The target is a murein L,D-transpeptidase catalytic domain family protein from Bacteroidota.

Target sequence: MKGFYSIIGLIYVVTTSFYLSPGAVVKNEKIKTTKVERVIETKSGNNAETASSSEVLYKSIAFDPEHELNYEVFSKALTGFENLRKAGLLTEDSHLLTICDFSMSSNTKRLWVIDLNEKKVLFNSLVAHGKNTGEEFATNFSNRESSLQSSLGFYITDATYQGDNGYSLRLLGMDKGFNDAAYRRAIVMHGANYVSDEFAAMHKRIGRSWGCPAVPKELTQPIINTIKGRNLLFIYYPDQNYLSSSEWLNA

Starting minibinder sequence: MSESARFDAALLAVLARIGRARNAPDAESPEGQARLEALYAESDEVYDEYSEAFKEDPILLRIRDLRQ

Modelled complex:
């Protein structure tokens, strides 16, 4: 087990080094005299391309080619993971990314649980959004109580309980102004029968929740038992106000 | 029972009541919404009651700061 922490520490250092390195700036190829080359400036002049540590990590993850998480979403999730870990908000050995890409159709498997130590996808699942967030596609988000809308941004997973919707996972929102009311809105992950391929086939979309991320009933316990206890959950949507202002994306 | 266990028990009790209120037939009516608002306020009170006991918990400190 301690080897995984060393690997995580190494990845963290490498990621920080890449983020701090001006060598990742690839846009000024006019330094080359006659030809446009994709040469990233390096100290050695070896013409070798330098991939960021997040790119190296992403390429090492065994995604299903039919259900691959978009790299830009992964990169943002990893940035938030590193910043939340630095802030002491994740469990010490946290190595899981739970990512919901709400830019995708709700009829697609738009939830991933990624194990950064094993470099694999543990779950890839359907996930519902709130009733007033949209129909097939999520387009409207809110932090307001009783909006029936999902809240985008970074969450920390917490304790579980048996609620009115069954086995449920409490989610704590960490993005001020975007999801920080989740704790009192009782935003949780739970299972729902309306989250299935069969429901989508019959109704042209899966069902919708009160704003909670709902998963298929048969995956509820396995997913929740895997991600509970101070791990990252990221609800992504390409909202420019959020992307430019989130503390966890812009630390 | 520890302060942490009392906090967890109190909070989970409020979350269960919120879930039932959301699933009630009148949840979207003005009366249903008023019940939910009262339960949301009760959730805040649970956090307030236990915030001193959890001063070293970075999650609870973060939530307190976000409520400002």
């Amino acid at each position: 087990m301690k080897g995984f922490y060393s690997i995580i520490g190494l990845i963290y250092v490498v990621t920080t080094s890449f983020y701090l390195s001006p060598g990742a700036v690839v846009k000024n190829e006019k330094i080359k005299t006659t030809k446009v080359e994709r040469v990233i400036e390096t100290k050695s002049g070896n013409n070798a391309e330098t991939a960021s540590s997040s790119e190296v990590l992403y390429k090492s993850i065994a995604f299903d080619p039919e259900h691959e998480l978009n790299y830009e979403v992964f990169s943002k999730a990893l940035t938030g993971f590193e910043n939340l870990r630095k802030a002491g908000l994740l469990t010490e050995d946290s190595h899981l990314l739970t990512i919901c890409d709400f830019s995708m159709s709700s009829n697609t498997k738009r939830l991933w649980v990624i194990d950064l130590n094993e470099k694999k996808v543990l779950f890839n699942s359907l996930v519902a959004h709130g009733k007033n967030t949209g129909e097939e596609f999520a387009t409207n988000f809110s932090n307001r109580e009783s909006s029936l809308q999902s809240s985008l941004g970074f969450y920390i997973t917490d304790a579980t309980y048996q609620g009115d919707n069954g086995y449920s996972l409490r989610l704590l929102g960490m993005d001020k102004g975007f999801n920080d009311a989740a704790y009192r809105r009782a935003i949780v992950m739970h299972g729902a029968n309306y989250v299935s391929d069969e429901f989508a086939a019959m109704h042209k979309r899966i069902g919708r929740s009160w704003g909670c991320p709902a998963v298929p009933k048969e995956l509820t316990q396995p997913i929740i038992n895997t991600i509970k206890g101070r791990n990252l959950l990221f609800i992504y949507y390409p909202d420019q106000n959020y992307l430019s202002s989130s503390e966890w994306l812009n630390a | 029972m520890s302060e942490s266990a009392r906090f967890d028990a109190a909070l989970l009790a409020v979350l269960a009541r919120i879930g039932r209120a959301r699933n009630a037939p009148d949840a979207e009516s003005p009366e249903g919404q008023a019940r939910l608002e009262a339960l949301y306020a009760e959730s805040d009170e649970v956090y307030d009651e236990y915030s001193e006991a959890f001063k070293e918990d970075p999650i609870l400190l973060r939530i307190r700061d976000l409520r400002q």

All structures and binding effects described here are computational predictions, not measurements.

The first variant, p.Ile59Asp, is predicted to impair binding severely. Ile59 of the binder's third helix rests against target Leu89, Ile156 and Arg230, whereas the variant cannot be placed reliably on the target. A carboxylate is probably too costly to bury among these largely nonpolar neighbours, even with an arginine nearby.

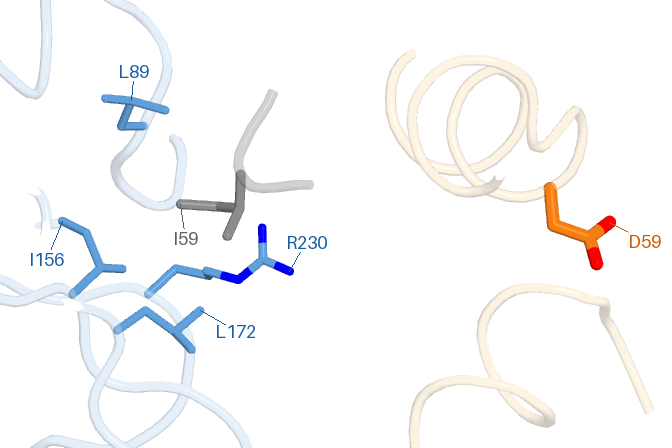
Replacement p.Ile59Asp overlaid on the parent pose near target Leu89, Ile156, Leu172 and Arg230, with the old side chain gray, the new one orange and target residues blue. These views use one predicted model apiece and draw its polar contacts as dashes; a bond that most other predictions lack is treated as absent in the text.

With p.Tyr40Trp, predicted binding is weaker. Binder Tyr40, in helix 2, lies against target Glu145, Arg184 and Arg185. No dependable binding mode emerges with tryptophan, suggesting that the larger ring fits this space poorly.

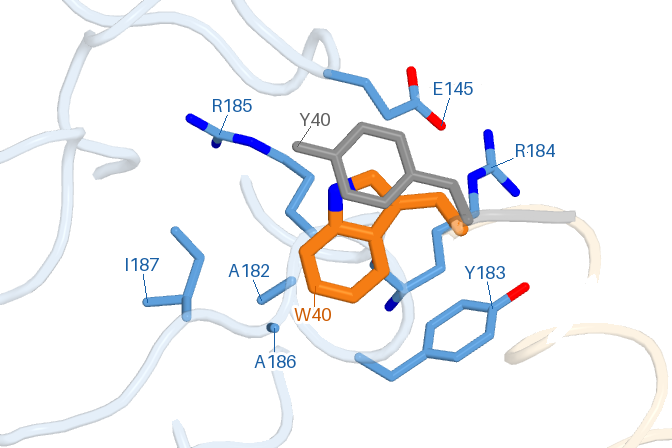
Replacement p.Tyr40Trp overlaid on the parent pose near target Glu145, Arg184 and Arg185.

Replacement p.Ala16Val is predicted to improve binding. Ala16, in binder helix 1, only grazes target Tyr161, while valine sits against it, and the binder repositions. The added methyl groups plausibly bury more of the aromatic surface. This variant becomes the parent sequence.

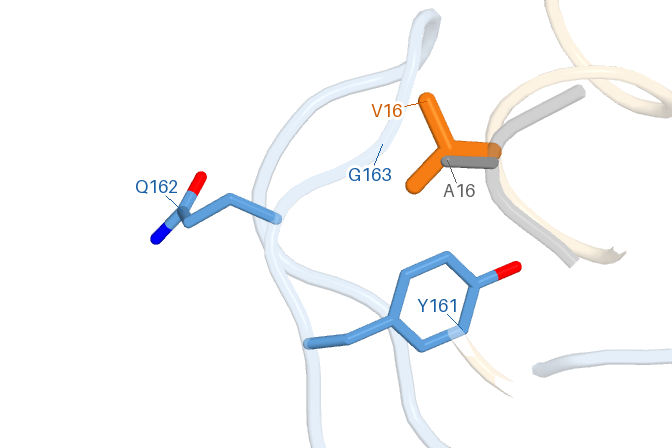
Replacement p.Ala16Val beside target Tyr161, Gln162 and Gly163.

When p.Arg22Gln, p.Glu37Lys and p.Ser43Ala are combined, predicted binding is much weaker, and no reliable complex is obtained. In the parent, binder Arg22 hydrogen-bonds to the backbone of target Arg185 and Ala186 and lies along Trp210. Binder Glu37 brushes target Glu145 and Ser146, and binder Ser43 meets target Arg184. Losing the arginine is a plausible cause, but the three effects cannot be separated.

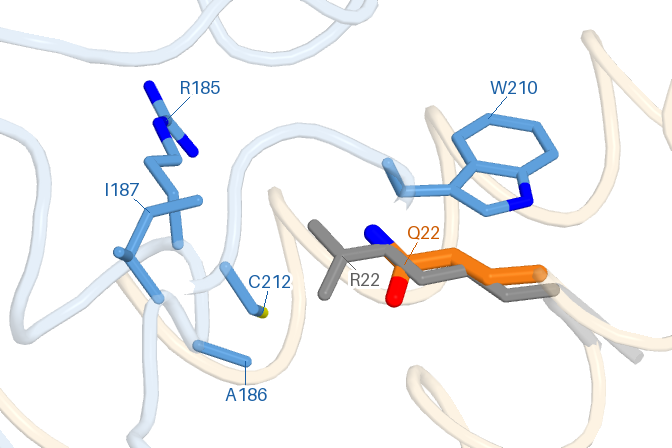
Replacement p.Arg22Gln overlaid on the parent pose near target Arg185, Ala186 and Trp210.

On the Val16 parent, p.Tyr40Trp greatly reduces predicted binding. The ring keeps target Glu145 but exchanges Arg185 for Arg184, and the binder moves so that its Ala27 and Leu36 leave target Trp210. The extra bulk may lever these neighbours away, consistent with the earlier result at this position.

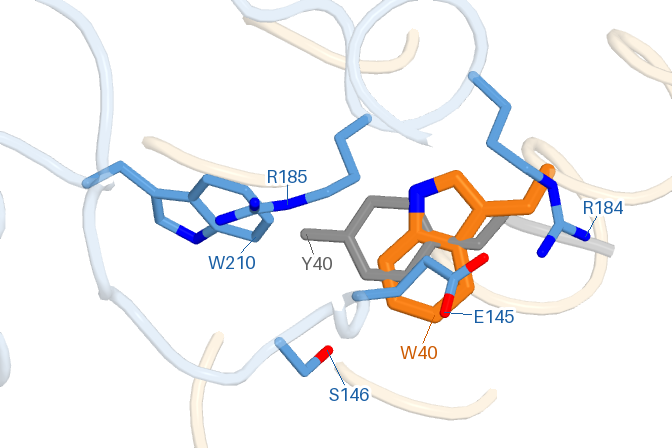
Replacement p.Tyr40Trp among target Glu145, Ser146, Arg184, Arg185 and Trp210.

For p.Leu11Phe, predicted binding is improved. Binder Leu11 makes only marginal contact with target Arg170, whereas phenylalanine lies against Tyr183 and Arg184, both suitable partners for an aromatic ring. The binder resettles: its Phe7 and Ile59 reach target Tyr183 and its Tyr40 reaches Ser146, while its Tyr47 leaves Tyr183 and its Asp57 loses a salt bridge to Arg230. Better coverage of the Tyr183–Arg184 surface may outweigh these losses. Phe11 is carried forward.

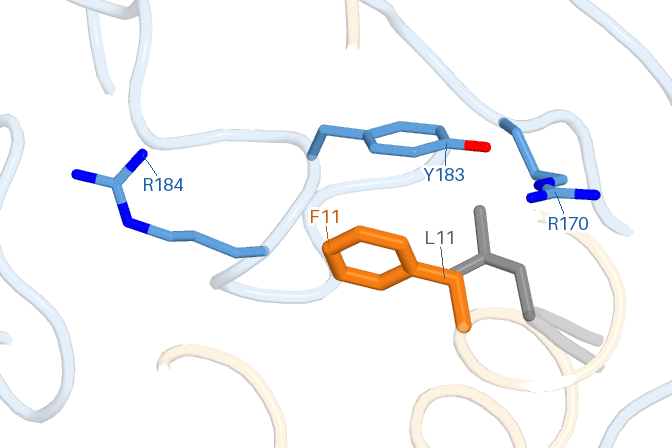
Replacement p.Leu11Phe with target Arg170, Tyr183 and Arg184.

Introducing p.Tyr47Trp weakens predicted binding. Tyr47, in binder helix 2, contacts target Arg184; tryptophan contacts Tyr183 instead. In the altered arrangement, binder Phe7 and Ile59 lose target Tyr183, although binder Arg62 gains a salt bridge to target Glu247. In this Phe11 background, the indole may compete with other binder residues for the same surface.

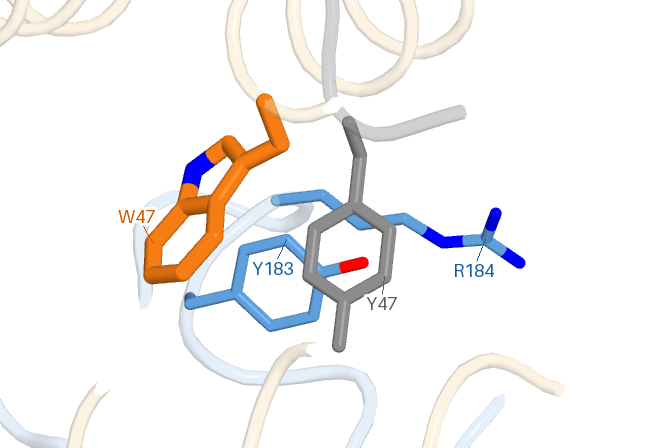
Replacement p.Tyr47Trp beside target Tyr183 and Arg184.

The p.Gln33Ile variant has much weaker predicted binding. Isoleucine, in binder helix 2, makes fuller contact with target Trp210 than glutamine does. However, the binder is displaced, breaking the salt bridge from its Asp8 to target Arg170 and separating its Phe11 from target Arg184. The local hydrophobic gain seems to cost more elsewhere.

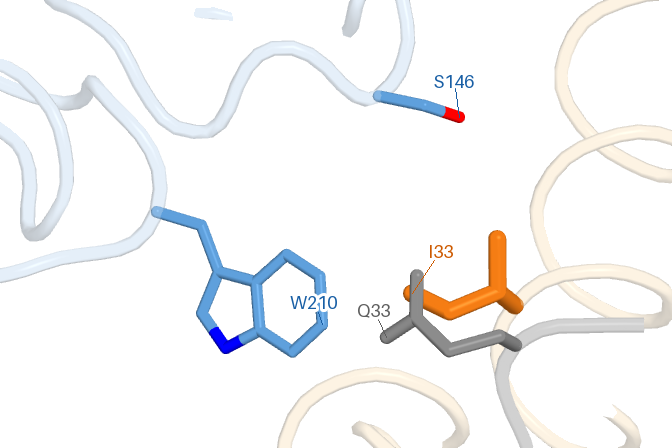
Replacement p.Gln33Ile near target Ser146 and Trp210.

Together, p.Phe11Leu, p.Leu12Phe and p.Glu28Ile are predicted to impair binding strongly. Binder residue 11 moves from target Tyr183 and Arg184 to Arg170, and binder Phe12 adds Ala159 to the existing Tyr161 contact. In the binder loop, Ile28 retains neither the glutamate's salt bridge to target Lys131 nor its contact with Trp210. Binder Asp8 also parts from target Arg170 as the complex rearranges. The lost ion pairs may matter, but no single replacement can be blamed.

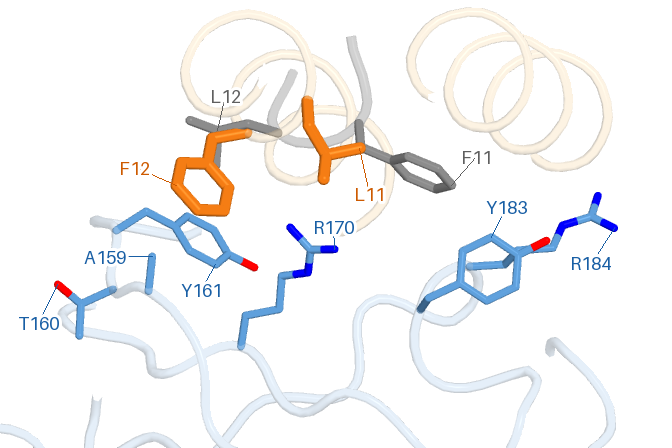
Replacements p.Leu12Phe and p.Phe11Leu with target Ala159, Tyr161, Arg170, Tyr183 and Arg184.

With p.Asp8Asn, predicted binding is sharply reduced. Asp8, in binder helix 1, forms a salt bridge with target Arg170, which the neutral asparagine scarcely reaches. The binder shifts, and its Phe7, Tyr40 and Tyr47 lose target Tyr183, Ser146 and Arg184, respectively. Because the two side chains are similar in size, the negative charge probably helps hold the binder in register.

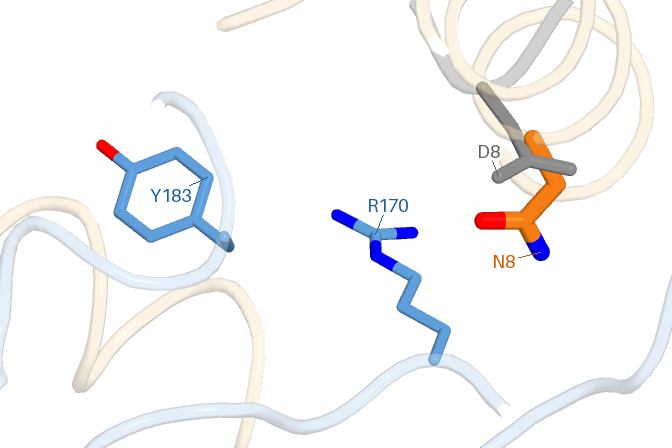
Replacement p.Asp8Asn beside target Arg170 and Tyr183.

Combining p.Arg22Lys, p.Ile59Leu and p.Arg62Gln makes predicted binding far weaker, leaving the binder's placement uncertain. In the parent, binder Arg22 bonds to the target backbone at Arg185 and Ala186, and binder Ile59 contacts target Leu172 and Tyr183. Binder Arg62 pairs with target Asp158 and hydrogen-bonds to Tyr183. Lysine lacks arginine's flat, multidentate head, leucine branches differently and glutamine is uncharged, so any of the three could contribute.

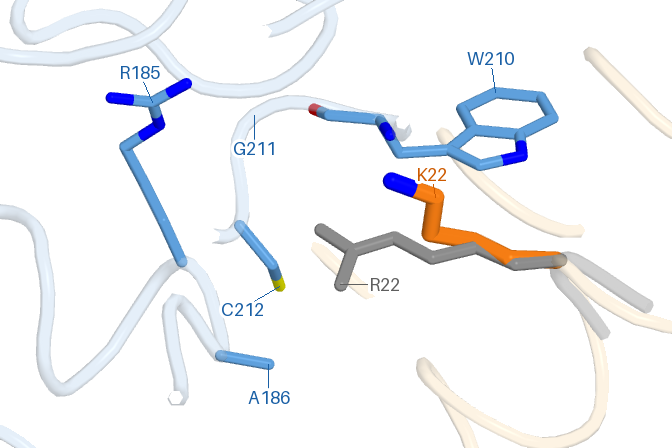
Replacement p.Arg22Lys overlaid on the parent pose near target Arg185, Ala186 and Trp210.

Replacement p.Tyr50Trp reduces predicted binding. Neither ring at this position in binder helix 2 contacts the target consistently. Binder Tyr40 loses target Ser146 and binder Arg67 loses target Arg230, but no direct contact explains the effect.

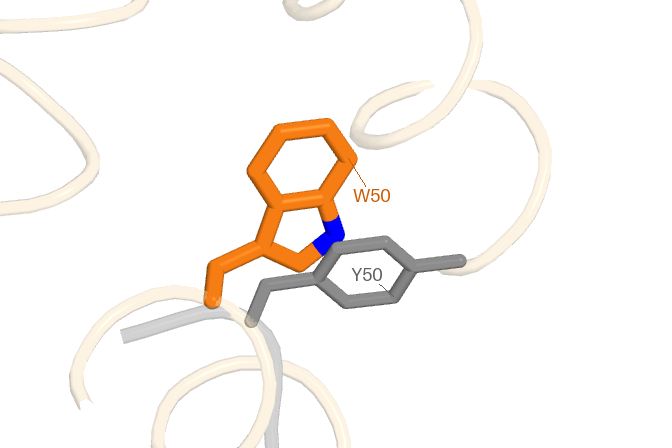
Replacement p.Tyr50Trp, with no target residue close enough to be drawn.

For p.Asp44Tyr, predicted binding is much weaker, and the complex cannot be modelled with confidence. Asp44, in binder helix 2, forms a salt bridge with target Arg184 despite lying near the like-charged Glu145. Tyrosine would relieve that repulsion, but the lost ion pair and added bulk probably count for more.

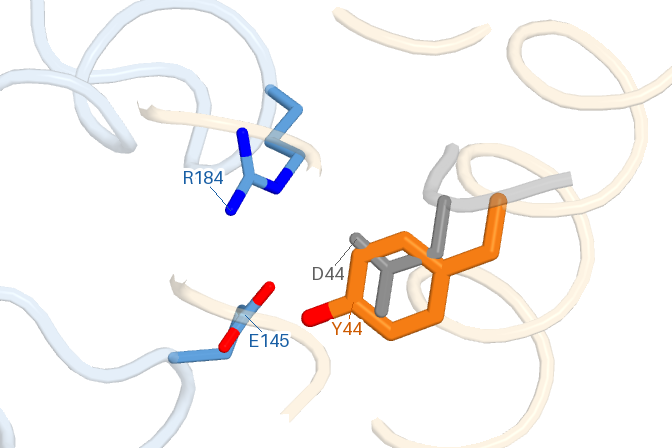
Replacement p.Asp44Tyr overlaid on the parent pose near target Glu145 and Arg184.

The p.Arg62His replacement is predicted to impair binding markedly. Arg62, in binder helix 3, engages target Asp158 and Tyr183, although it lies close to the positive Arg170. Histidine instead meets target Leu89, Met174 and Trp248 in a changed binding mode, and binder Phe11 and Tyr47 both leave target Arg184. A shorter, mostly neutral side chain apparently cannot preserve the arginine's polar anchorage.

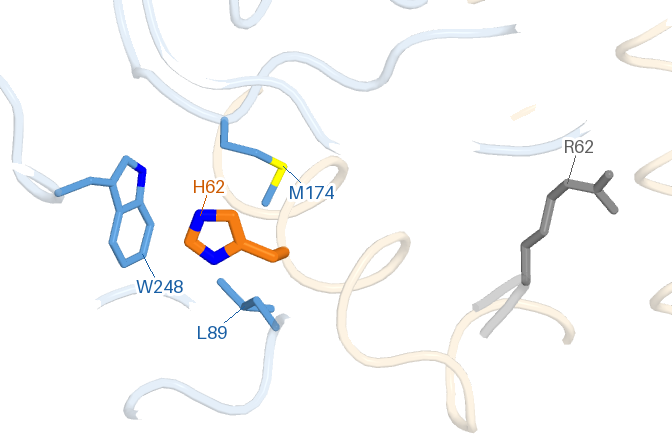
Replacement p.Arg62His, with the parent binder overlaid on the new pose, near target Leu89, Met174 and Trp248.

When p.Phe11Leu, p.Tyr47Trp and p.Lys55Gly are introduced together, predicted binding is stronger. Binder Leu11 keeps the phenylalanine's contacts with target Tyr183 and Arg184, and binder Trp47 spans both, where tyrosine reached only Arg184. Loop residue 55 has no persistent target contact in either form. Binder Asp8 gains a hydrogen bond to target Tyr183, while binder Leu15 trades target Tyr161 and Arg170 for Arg184. Since Trp47 was unfavorable alongside Phe11, the smaller leucine may make room for it, although glycine could also help by relaxing the loop. All three replacements enter the parent sequence.

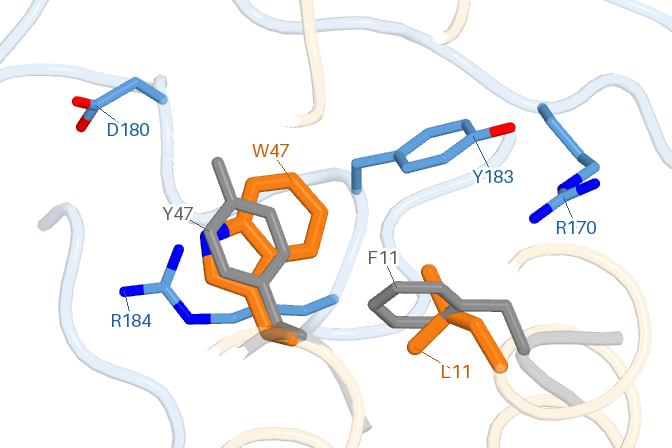
Replacements p.Phe11Leu and p.Tyr47Trp with target Arg170, Asp180, Tyr183 and Arg184.

The combination of p.Arg20Lys, p.Leu60His and p.Leu66Val greatly weakens predicted binding. Binder residue 20 loses target Asp164, residue 66 loses target Asp158 and Arg230, and residue 60 swaps a glancing contact with target Leu89 for one with Trp210. The binder is repositioned, and its Asp8 no longer hydrogen-bonds to target Tyr183. Shorter side chains at 20 and 66 may fall short of their partners, but neither is tested alone.

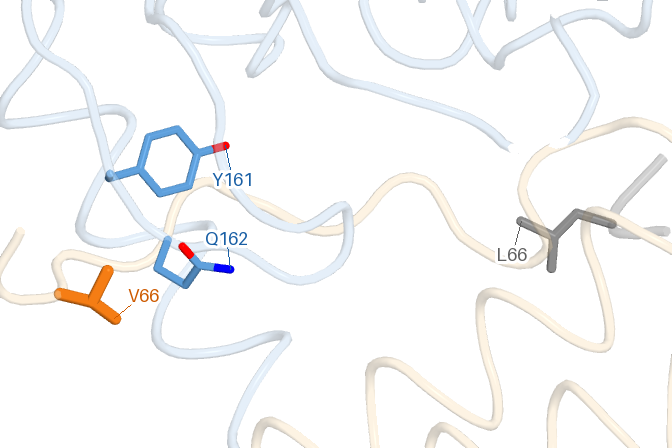
Replacement p.Leu66Val, with the parent binder overlaid on the new pose, near target Tyr161 and Gln162.

With p.Arg22Phe, predicted binding is substantially reduced. Phenylalanine retains target Trp210 and adds target Tyr12, but cannot hydrogen-bond to the backbone of Arg185 and Ala186. The binder moves, and its Leu15 leaves target Arg184. This single replacement suggests that the arginine's hydrogen bonds are important, in agreement with the glutamine and lysine variants.

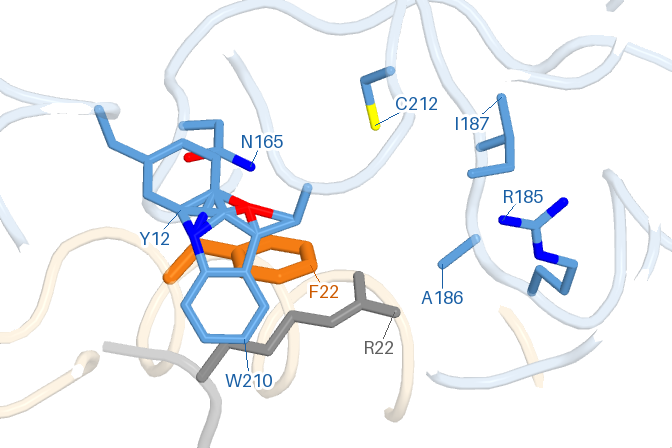
Replacement p.Arg22Phe among target Tyr12, Arg185, Ala186 and Trp210.

The variant carrying p.Asp8Glu, p.Asn23Gln and p.Tyr50Phe is predicted to bind far more weakly. Binder Glu8 preserves the bonds to target Arg170 and Tyr183, and binder residue 50 remains off the interface. Binder Gln23 keeps a hydrogen bond to target Asn165 but loses Asp164, which instead pairs with binder Arg20. Binder Leu12 also leaves target Arg170. These modest changes do not readily explain so large a drop, and its source is unresolved.

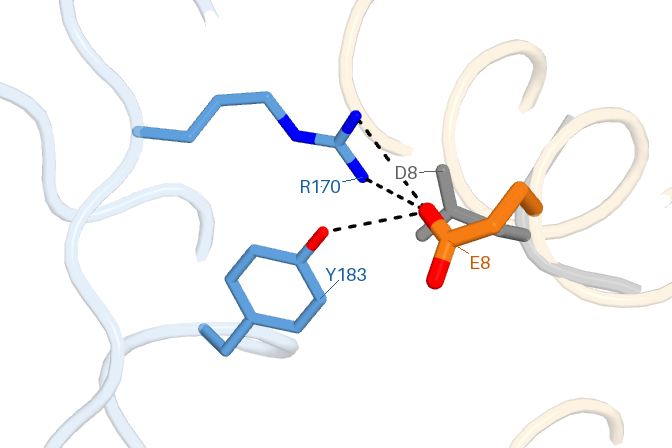
Replacement p.Asp8Glu beside target Arg170 and Tyr183.

The best design overall carries p.Ala16Val, p.Tyr47Trp and p.Lys55Gly, with residue 11 restored to leucine. Its predicted binding is much stronger than that of the starting design, and its interface is modelled with confidence.

Final sequence: MSESARFDAALLAVLVRIGRARNAPDAESPEGQARLEALYAESDEVWDEYSEAFGEDPILLRIRDLRQ

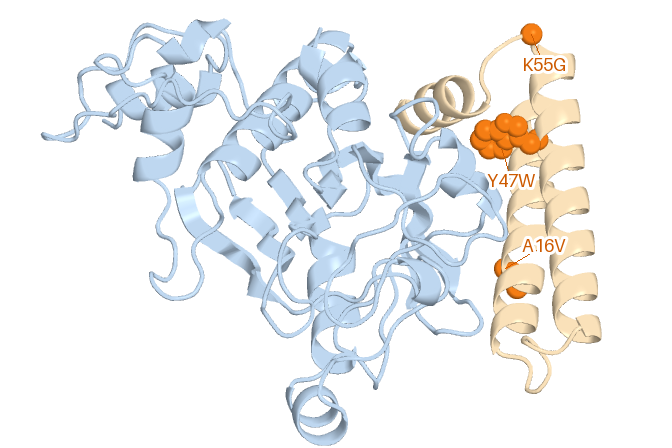
The final complex, with the target pale blue, the binder pale orange and side chains that differ from the start as orange spheres.

For this target, the predictions favor closely fitted nonpolar contacts held in place by specific polar ones. Target Tyr183 and Arg184 are well covered by binder Leu11 and Trp47, in a design that also has Gly55. Target Tyr161 suits valine at binder position 16, and the patch around target Leu172 and Met174 suits a hydrophobic residue such as Ile59.

The favored polar anchors are binder Asp8 facing target Arg170, Arg22 on the Arg185–Ala186 backbone, Asp44 facing Arg184, and Arg62 facing Asp158 and Tyr183. Binder Arg20, Asn23, Glu28 and Leu66 also appear worth keeping, although they are replaced only in combinations.

The predictions disfavor removing those anchors, placing a carboxylate at binder position 59, using isoleucine at 33, or using tryptophan at 40, at 50, or at 47 alongside Phe11. Added hydrophobic contact appears to help only when the rest of the interface can accommodate it.